# Designing a minibinder against lactoylglutathione lyase

The target is lactoylglutathione lyase from Eubacteriales.

Target sequence: MDKPIEDMRLAQIGFLVNDIEKTKKEFARFFGVEEPETVNSGEFEITKTQYRGEPAPKAKCYMTFFYFGDLQMELIQPNEEPSIWKEHLEQFGEGIHHISFNVKGMQKTISACEDWGMELLQKGEYRRGNGRYAFMDALDSLKVVVELLERDE

Starting binder sequence: REEIVEKFGVSSVFVSAAEQAVTGNAQRYGEEETVSRMLKMYGQFYDIYADDDDDNFPSKEEFVEIVRLLLALQ

The two are predicted to dock like this:
């Protein structure tokens, strides 16, 4: 069985939070850096979000980012619409949600993760249409959600 | 930092984010490896920090120039 992740460099750690403006201020203070900008996840016409196999046209979030060298830290505040972000936040509360890896061949990698025993929770395109993500459920085995990231170029 | 904002027309938030990434990489790697790693992040920075109609976001070449300036400030 081929391993699902070829590039083992950790790309991102992601958090779910109730109040991104409040929490990002605390992280900025702790790190001693300028408070980062908050951005949105984008419009469904581009993102084409699928949540548990169904189109989720209203699922959106706010995001903000910090950097530890080439490791990205992401904070996510979901909107009130159904999504894996909202589902997880409601079930487990605030905290670390996922770790991420850069991949090439998103569908092939999703299939390899499914063969490994993970369920595809959500996928979508980046807000500028130049890449895609997928959340794979590894909570039972790895104790975390695994996110696959792929950028065109 | 103020020089980079003025010279390249970028936001202070972008410069802060780029500096975080440069600083973390520079603690472990030499200048050329740091530049290489930062170039792999260009798409991420573009996605987050470019305006929707942005003709003015740094080119890859300008981004490298910014990275080298930030390294010089280390």
């Amino acid at each position: 069985m081929d391993k699902p992740i070829e590039d083992m460099r950790l790309a991102q750690i992601g958090f779910l939070v109730n109040d991104i403006e409040k929490t990002k201020k605390e992280f900025a203070r702790f790190f001693g850096v300028e408070e980062p900008e908050t951005v949105n996840s984008g419009e469904f016409e581009i993102t084409k979000t699928q949540y548990r196999g169904e189109p989720a046209p209203k699922a959106k979030c706010y995001m903000t980012f910090f950097y530890f060298g080439d490791l990205q830290m992401e904070l996510i505040q979901p909107n009130e619409e159904p999504s894996i972000w909202k589902e997880h936040l409601e079930q487990f509360g605030e905290g670390i949600h996922h770790i991420s890896f850069n991949v090439k061949g998103m569908q092939k990698t999703i299939s390899a993760c499914e063969d490994w025993g993970m369920e595809l929770l959500q996928k979508g395109e980046y807000r500028r249409g130049n890449g895609r993500y997928a959340f794979m459920d590894a909570l039972d085995s790895l104790k975390v959600v695994v996110e696959l990231l792929e950028r065109d170029e | 930092r103020e020089e980079i904002v003025e010279k390249f027309g970028v936001s202070s938030v972008f410069v802060s984010a780029a500096e975080q990434a440069v600083t973390g990489n520079a603690q472990r790697y030499g200048e050329e490896e740091t530049v290489s790693r930062m170039l792999k992040m260009y798409g991420q920075f573009y996605d987050i920090y470019a305006d929707d109609d942005d003709d003015n976001f740094p080119s890859k070449e300008e981004f490298v120039e910014i990275v080298r300036l930030l390294l010089a400030l280390q």

All structures and outcomes here come from prediction rather than measurement.

## Helices 2 and 3 and the adjoining loop

We begin with Tyr46Ala, Asp47Trp and Tyr49Phe in the binder's helix 3. Against the starting design, our baseline, the computed outcome is strongly negative for binding. Asp47 makes a salt bridge to target Arg151, a hydrogen bond to Asn130, and backbone hydrogen bonds to Arg127 and Arg128. Tryptophan trades that network for packing against target Phe65, while Ala46 gives up the tyrosine's packing on Arg128. Position 49 is peripheral either way. I suspect the lost network, but cannot separate the changes.

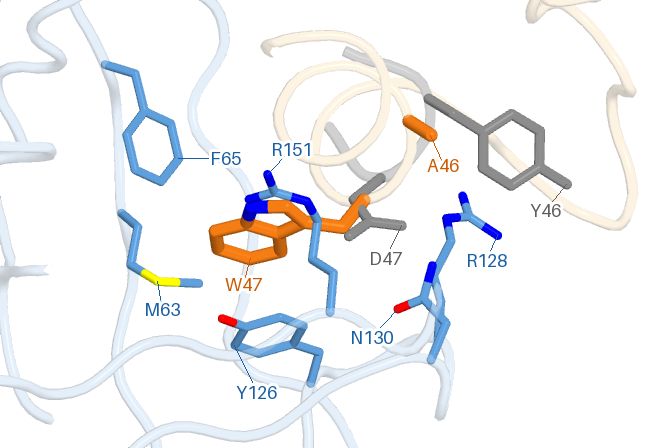
Asp47Trp and Tyr46Ala, with old side chains in gray, new ones in orange, and target residues including Phe65, Arg128 and Arg151 in blue. Only one of the repeated predictions is pictured each time, with dashes for its possible hydrogen bonds; the description keeps to bonds found in a majority of the models.

Next is the variant with Asn25Tyr in helix 2 and Lys40Glu in helix 3. The predicted verdict is a badly impaired binder. In the baseline, Asn25 rests on target Gly69 and hydrogen-bonds to the Asp70 backbone, while Lys40 sits near the like-charged target Arg9. The variant has no reliable placement, so contacts cannot explain the loss.

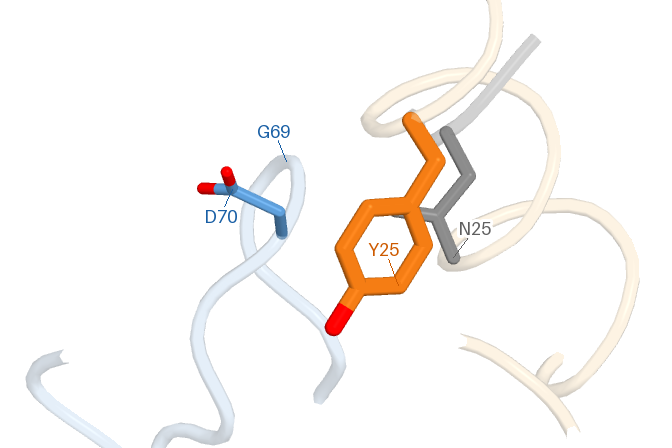
Asn25Tyr beside target Gly69 and Asp70.

With Gln20Gly and Asp51Glu, the binder is expected to bind far less readily. Gln20, on helix 2, lies against target Val33 and Tyr67 and hydrogen-bonds to the Tyr67 backbone, whereas loop residue Asp51 only grazes target Arg128. The new pose is uncertain, but glycine removes a well-engaged side chain and may loosen the helix.

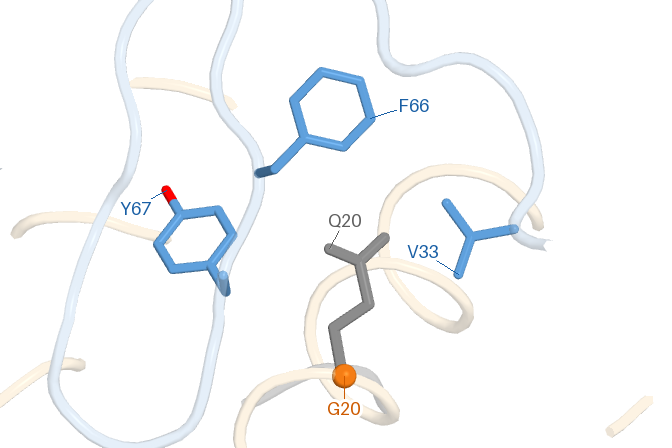
Gln20Gly with target Val33, Phe66 and Tyr67.

Arg1Lys, Asp47Pro and Asp52Asn together compute as strongly negative for binding relative to the baseline. There, the binder's Arg1 pairs with target Glu34, and Asp52 just reaches target Arg128. No trustworthy pose emerges for the variant. Proline is my suspect, since it removes the carboxylate facing target Arg151 and could distort helix 3.

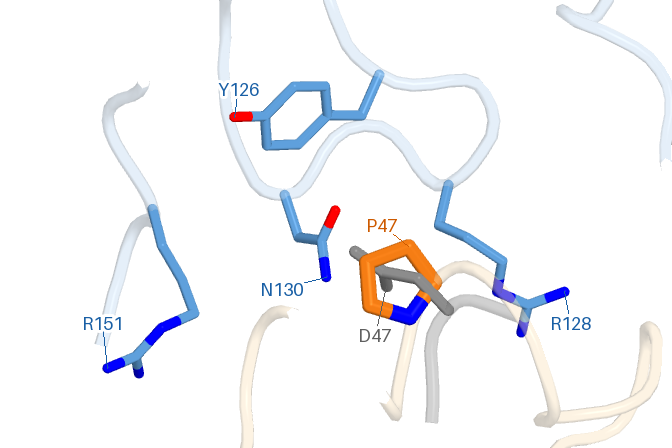
Asp47Pro with target Tyr126, Arg128, Asn130 and Arg151.

For Gln20Trp with Asp47Ala, the prediction is a much poorer binder. Tryptophan may be too bulky for the glutamine's place against target Val33 and Tyr67, and alanine cannot pair with target Arg151. Without a dependable pose, both explanations are conjecture.

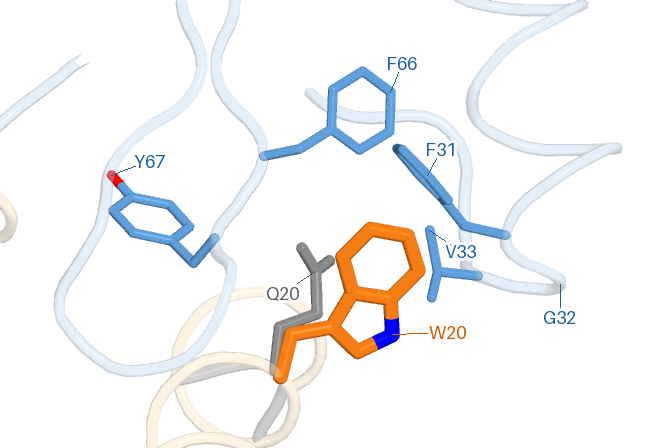
Gln20Trp, laid onto the baseline pose, near target Val33, Phe66 and Tyr67.

With Ile48Val alone, the binder is predicted to bind about as before. Both side chains reach from helix 3 to target Phe65, so the extra carbon seems dispensable. The backbone hydrogen bond to target Arg127 disappears, as do the binder's links to Glu34 and Gln72, while contact with target Asp70 grows. The starting design remains the baseline.

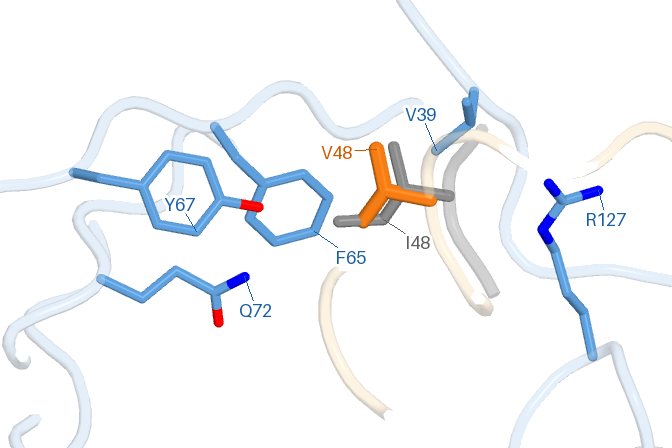
Ile48Val with target Val39, Phe65, Tyr67, Gln72 and Arg127.

Asn25Leu, computed against the baseline, is positive for binding. Leucine gives up the hydrogen bond to the target's Asp70 backbone and lies against both Gly69 and Asp70. An exposed hydrogen bond competes with water, so covering this loop with a nonpolar side chain may be worth more. The gain comes despite binder Arg1 losing target Glu34 and binder Gln44 losing target Gln72. Leu25 joins the baseline.

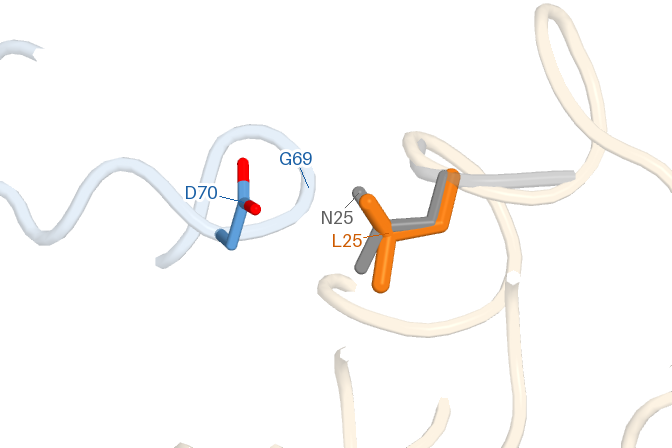
Asn25Leu beside target Gly69 and Asp70.

## Around the target's arginines

The next step pairs Asp47Ala with Asp51Trp, and the modelled verdict is a severely impaired binder. In this baseline, Asp47 forms salt bridges with target Arg128 and Arg151. Alanine hardly engages either, and binder Tyr46 also comes off Arg128. Trp51 is as marginal as the aspartate it replaces, which points toward position 47. Neither change is kept.

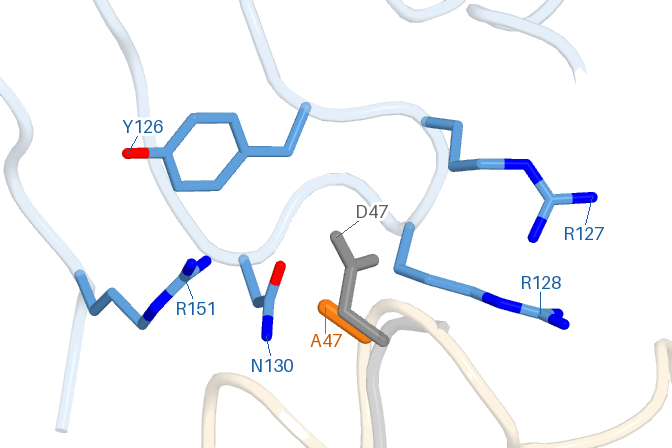
Asp47Ala among target Arg127, Arg128, Asn130 and Arg151.

Given Lys7Gln, Lys40Glu and Ile48Val, the binder is expected to bind more readily. Glu40 turns a likely repulsion from target Arg9 into a salt bridge. Position 7, in helix 1, has no lasting target contact, and Val48 stays on target Phe65. The charge reversal is the most plausible contributor, though it is not isolated; its earlier poor showing may reflect the accompanying Tyr25. All three changes carry forward.

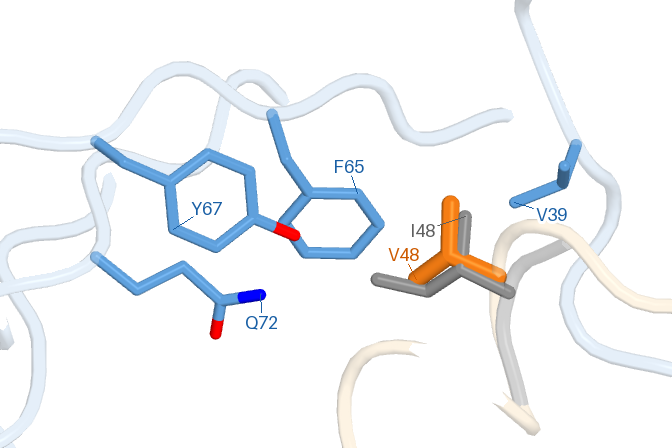
Ile48Val with target Val39, Phe65, Tyr67 and Gln72.

For Leu25Arg, Asp47His and Ala50Gln, the computed outcome is strongly negative against the new baseline. These changes touch the leucine covering target Gly69 and Asp70, the aspartate paired with target Arg151, and a loop alanine with a backbone hydrogen bond to target Arg128. The resulting complex is too uncertain to show which contacts survive.

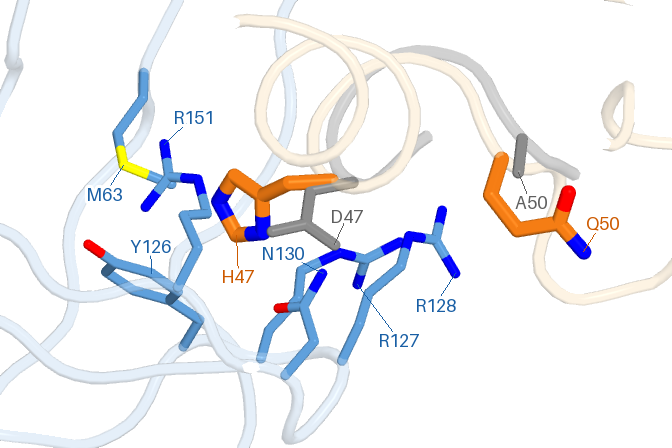
Asp47His and Ala50Gln near target Arg127, Arg128, Asn130 and Arg151.

## Helix 2 over target Tyr67 and Glu34

The Ala17Leu and Tyr46Glu variant is predicted to be a far weaker binder. Leu17 still meets target Tyr67, which gains contacts from binder Ala21 and Gln44. Glu46, however, replaces packing on target Arg128 with a backbone hydrogen bond, and binder Asp47 and Ala50 lose their own backbone bonds to that arginine. Extra contact at Tyr67 apparently cannot offset the disturbance.

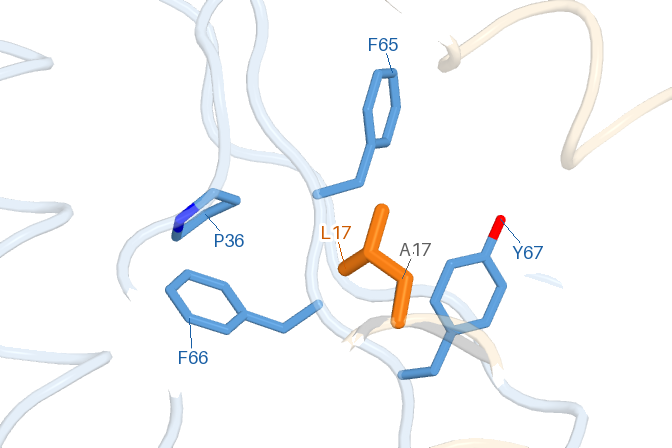
Ala17Leu with target Pro36, Phe65, Phe66 and Tyr67.

With Arg1Met and Val13Pro, the modelled binder takes to the target more readily. Position 1 has no persistent contact in either design. Pro13 lies against target Glu34 and Glu37 as valine does, and binder Tyr49 now settles against Glu37. Proline is often tolerated near the start of a helix and might steady helix 2, but the contacts explain little. Both changes enter the baseline.

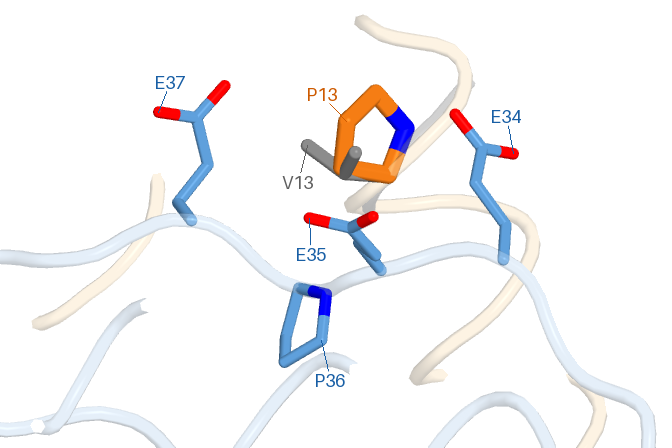
Val13Pro alongside target Glu34, Glu35, Pro36 and Glu37.

Ala17Asn, Arg28His and Phe45Trp compute as negative for binding against this baseline. Asn17 adds a hydrogen bond to the target's Phe65 backbone, and position 28 stays out of steady contact. Positions 17 and 45 both remain on target Tyr67, but binder Met41 loses it. Larger side chains may upset the fit around that ring, and burying an amide has its own cost.

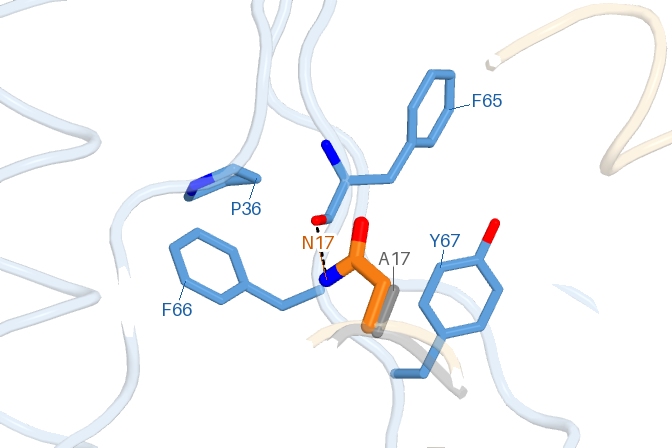
Ala17Asn with target Pro36, Phe65, Phe66 and Tyr67.

For Pro13Gln, the predicted verdict is an equivalent binder. Glutamine touches and hydrogen-bonds to target Glu34, and binder Asp52 gains a salt bridge to target Arg128. Meanwhile, positions 13 and 49 both come off target Glu37. The exchanges seem to balance, so proline's rigidity is not essential here. Pro13 stays.

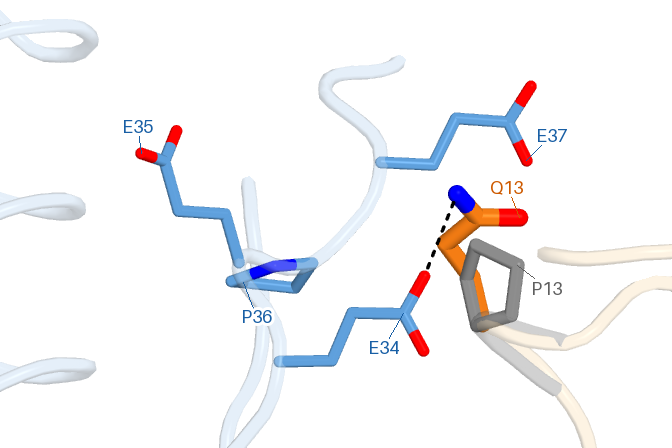
Pro13Gln alongside target Glu34, Glu35, Pro36 and Glu37.

## The end of helix 3 and the flanks of helix 2

Carrying Gly43Glu and Val48Trp, the binder is expected to bind less readily. Trp48 extends beyond target Phe65 to Val39, Met63 and Arg127. Glu43 loses glycine's backbone hydrogen bond to target Arg151 without forming a salt bridge, and binder Tyr49 leaves target Glu37. Either change could be responsible, and the broader packing does not rescue the pair.

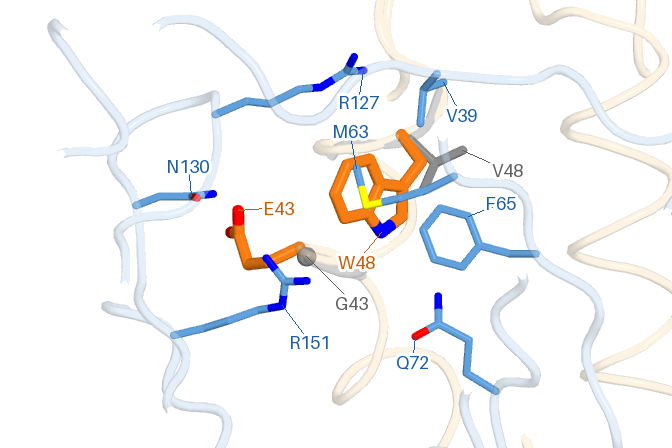
Val48Trp and Gly43Glu with target Val39, Met63, Phe65, Arg127 and Arg151.

Ser16Met with Arg28Ile, both in helix 2, gives a computed outcome that is negative for binding. Serine only brushes target Val33 and Glu34; methionine presses against Glu34, while position 28 remains uninvolved. Binder Ser12 and Pro13 lose their hold on Glu34, and Gln20 slips off Val33. My reading is that methionine gains its contact at its neighbors' expense.

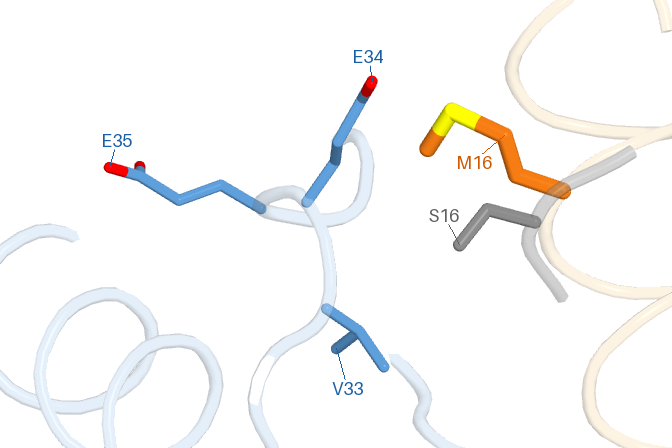
Ser16Met beside target Val33, Glu34 and Glu35.

Asp47His on its own is predicted to give a greatly impaired binder. Histidine lies against target Tyr126 and Arg128, but loses the Arg151 salt bridge, the Asn130 hydrogen bond and this position's backbone bonds to Arg127 and Arg128. Here the loss belongs to a single change, and it suggests that the site needs a small, negatively charged group.

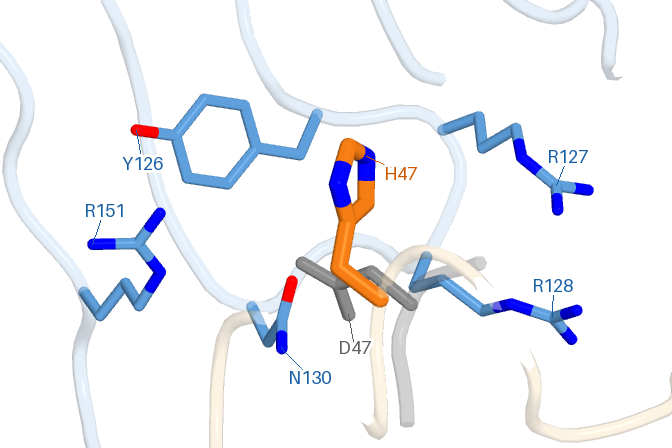
Asp47His among target Tyr126, Arg127, Arg128, Asn130 and Arg151.

With Gly43Lys, Asp47Glu and Asp52Glu, the binder is modelled as binding less readily. Glu47 retains the backbone bonds to target Arg127 and Arg128, but meets Tyr126 instead of bonding to Asn130 and Arg151. Lys43 exchanges the backbone bond to Arg151 for packing on target Glu153, and position 52 stays peripheral. Length at 47 probably matters as well as charge, though Lys43 may share the blame.

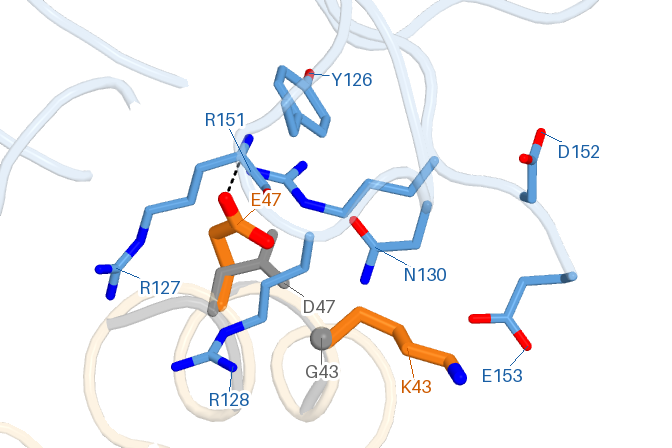
Asp47Glu and Gly43Lys near target Tyr126, Arg128, Asn130, Arg151 and Glu153.

Arg28Thr, computed against the baseline, is flat for binding. Neither side chain at this helix 2 position holds a contact with the target, which fits the result. The baseline keeps Arg28.

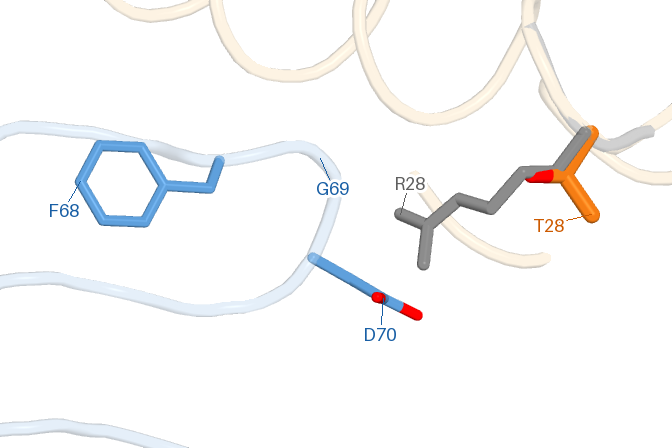
Arg28Thr with target Phe68, Gly69 and Asp70.

## The interface as a whole

The best design carries Arg1Met, Lys7Gln, Val13Pro, Asn25Leu, Lys40Glu and Ile48Val. It is predicted to bind far better than the start, with a confidently modelled interface.

Final sequence: MEEIVEQFGVSSPFVSAAEQAVTGLAQRYGEEETVSRMLEMYGQFYDVYADDDDDNFPSKEEFVEIVRLLLALQ

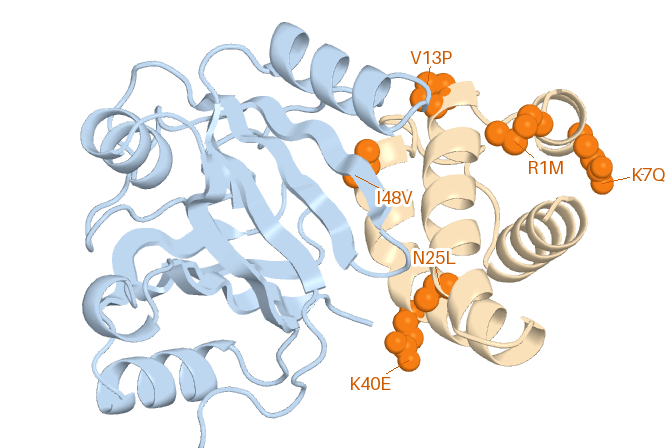
The final complex, with the target in pale blue, the binder in pale orange, and side chains that differ from the start as orange spheres.

Above all, the predictions favor aspartate at binder position 47, tying together target Arg127, Arg128, Asn130 and Arg151, with support from binder Gly43, Tyr46 and Ala50. Every variant that replaces it fares worse, although only histidine is tested alone. Around target Tyr67, they favor the existing fit of a small Ala17, a hydrogen-bonding Gln20 and nonpolar Met41 and Phe45. Valine or isoleucine at 48 suffices for target Phe65.

At the edges, the predictions favor leucine at 25 over target Gly69 and Asp70 and, less certainly, glutamate at 40 opposite target Arg9. Binder Arg37 pairs with target Asp70 and Ser12 bonds to target Glu34, though neither is varied. Proline and glutamine serve about equally at 13, as do arginine and threonine at 28.

They argue against disturbing the Asp47 network and, more tentatively because those changes come in groups, against adding bulk at 16, 17, 43, 45 or 48. In these models, a larger side chain's new contacts often come with the loss of existing ones nearby.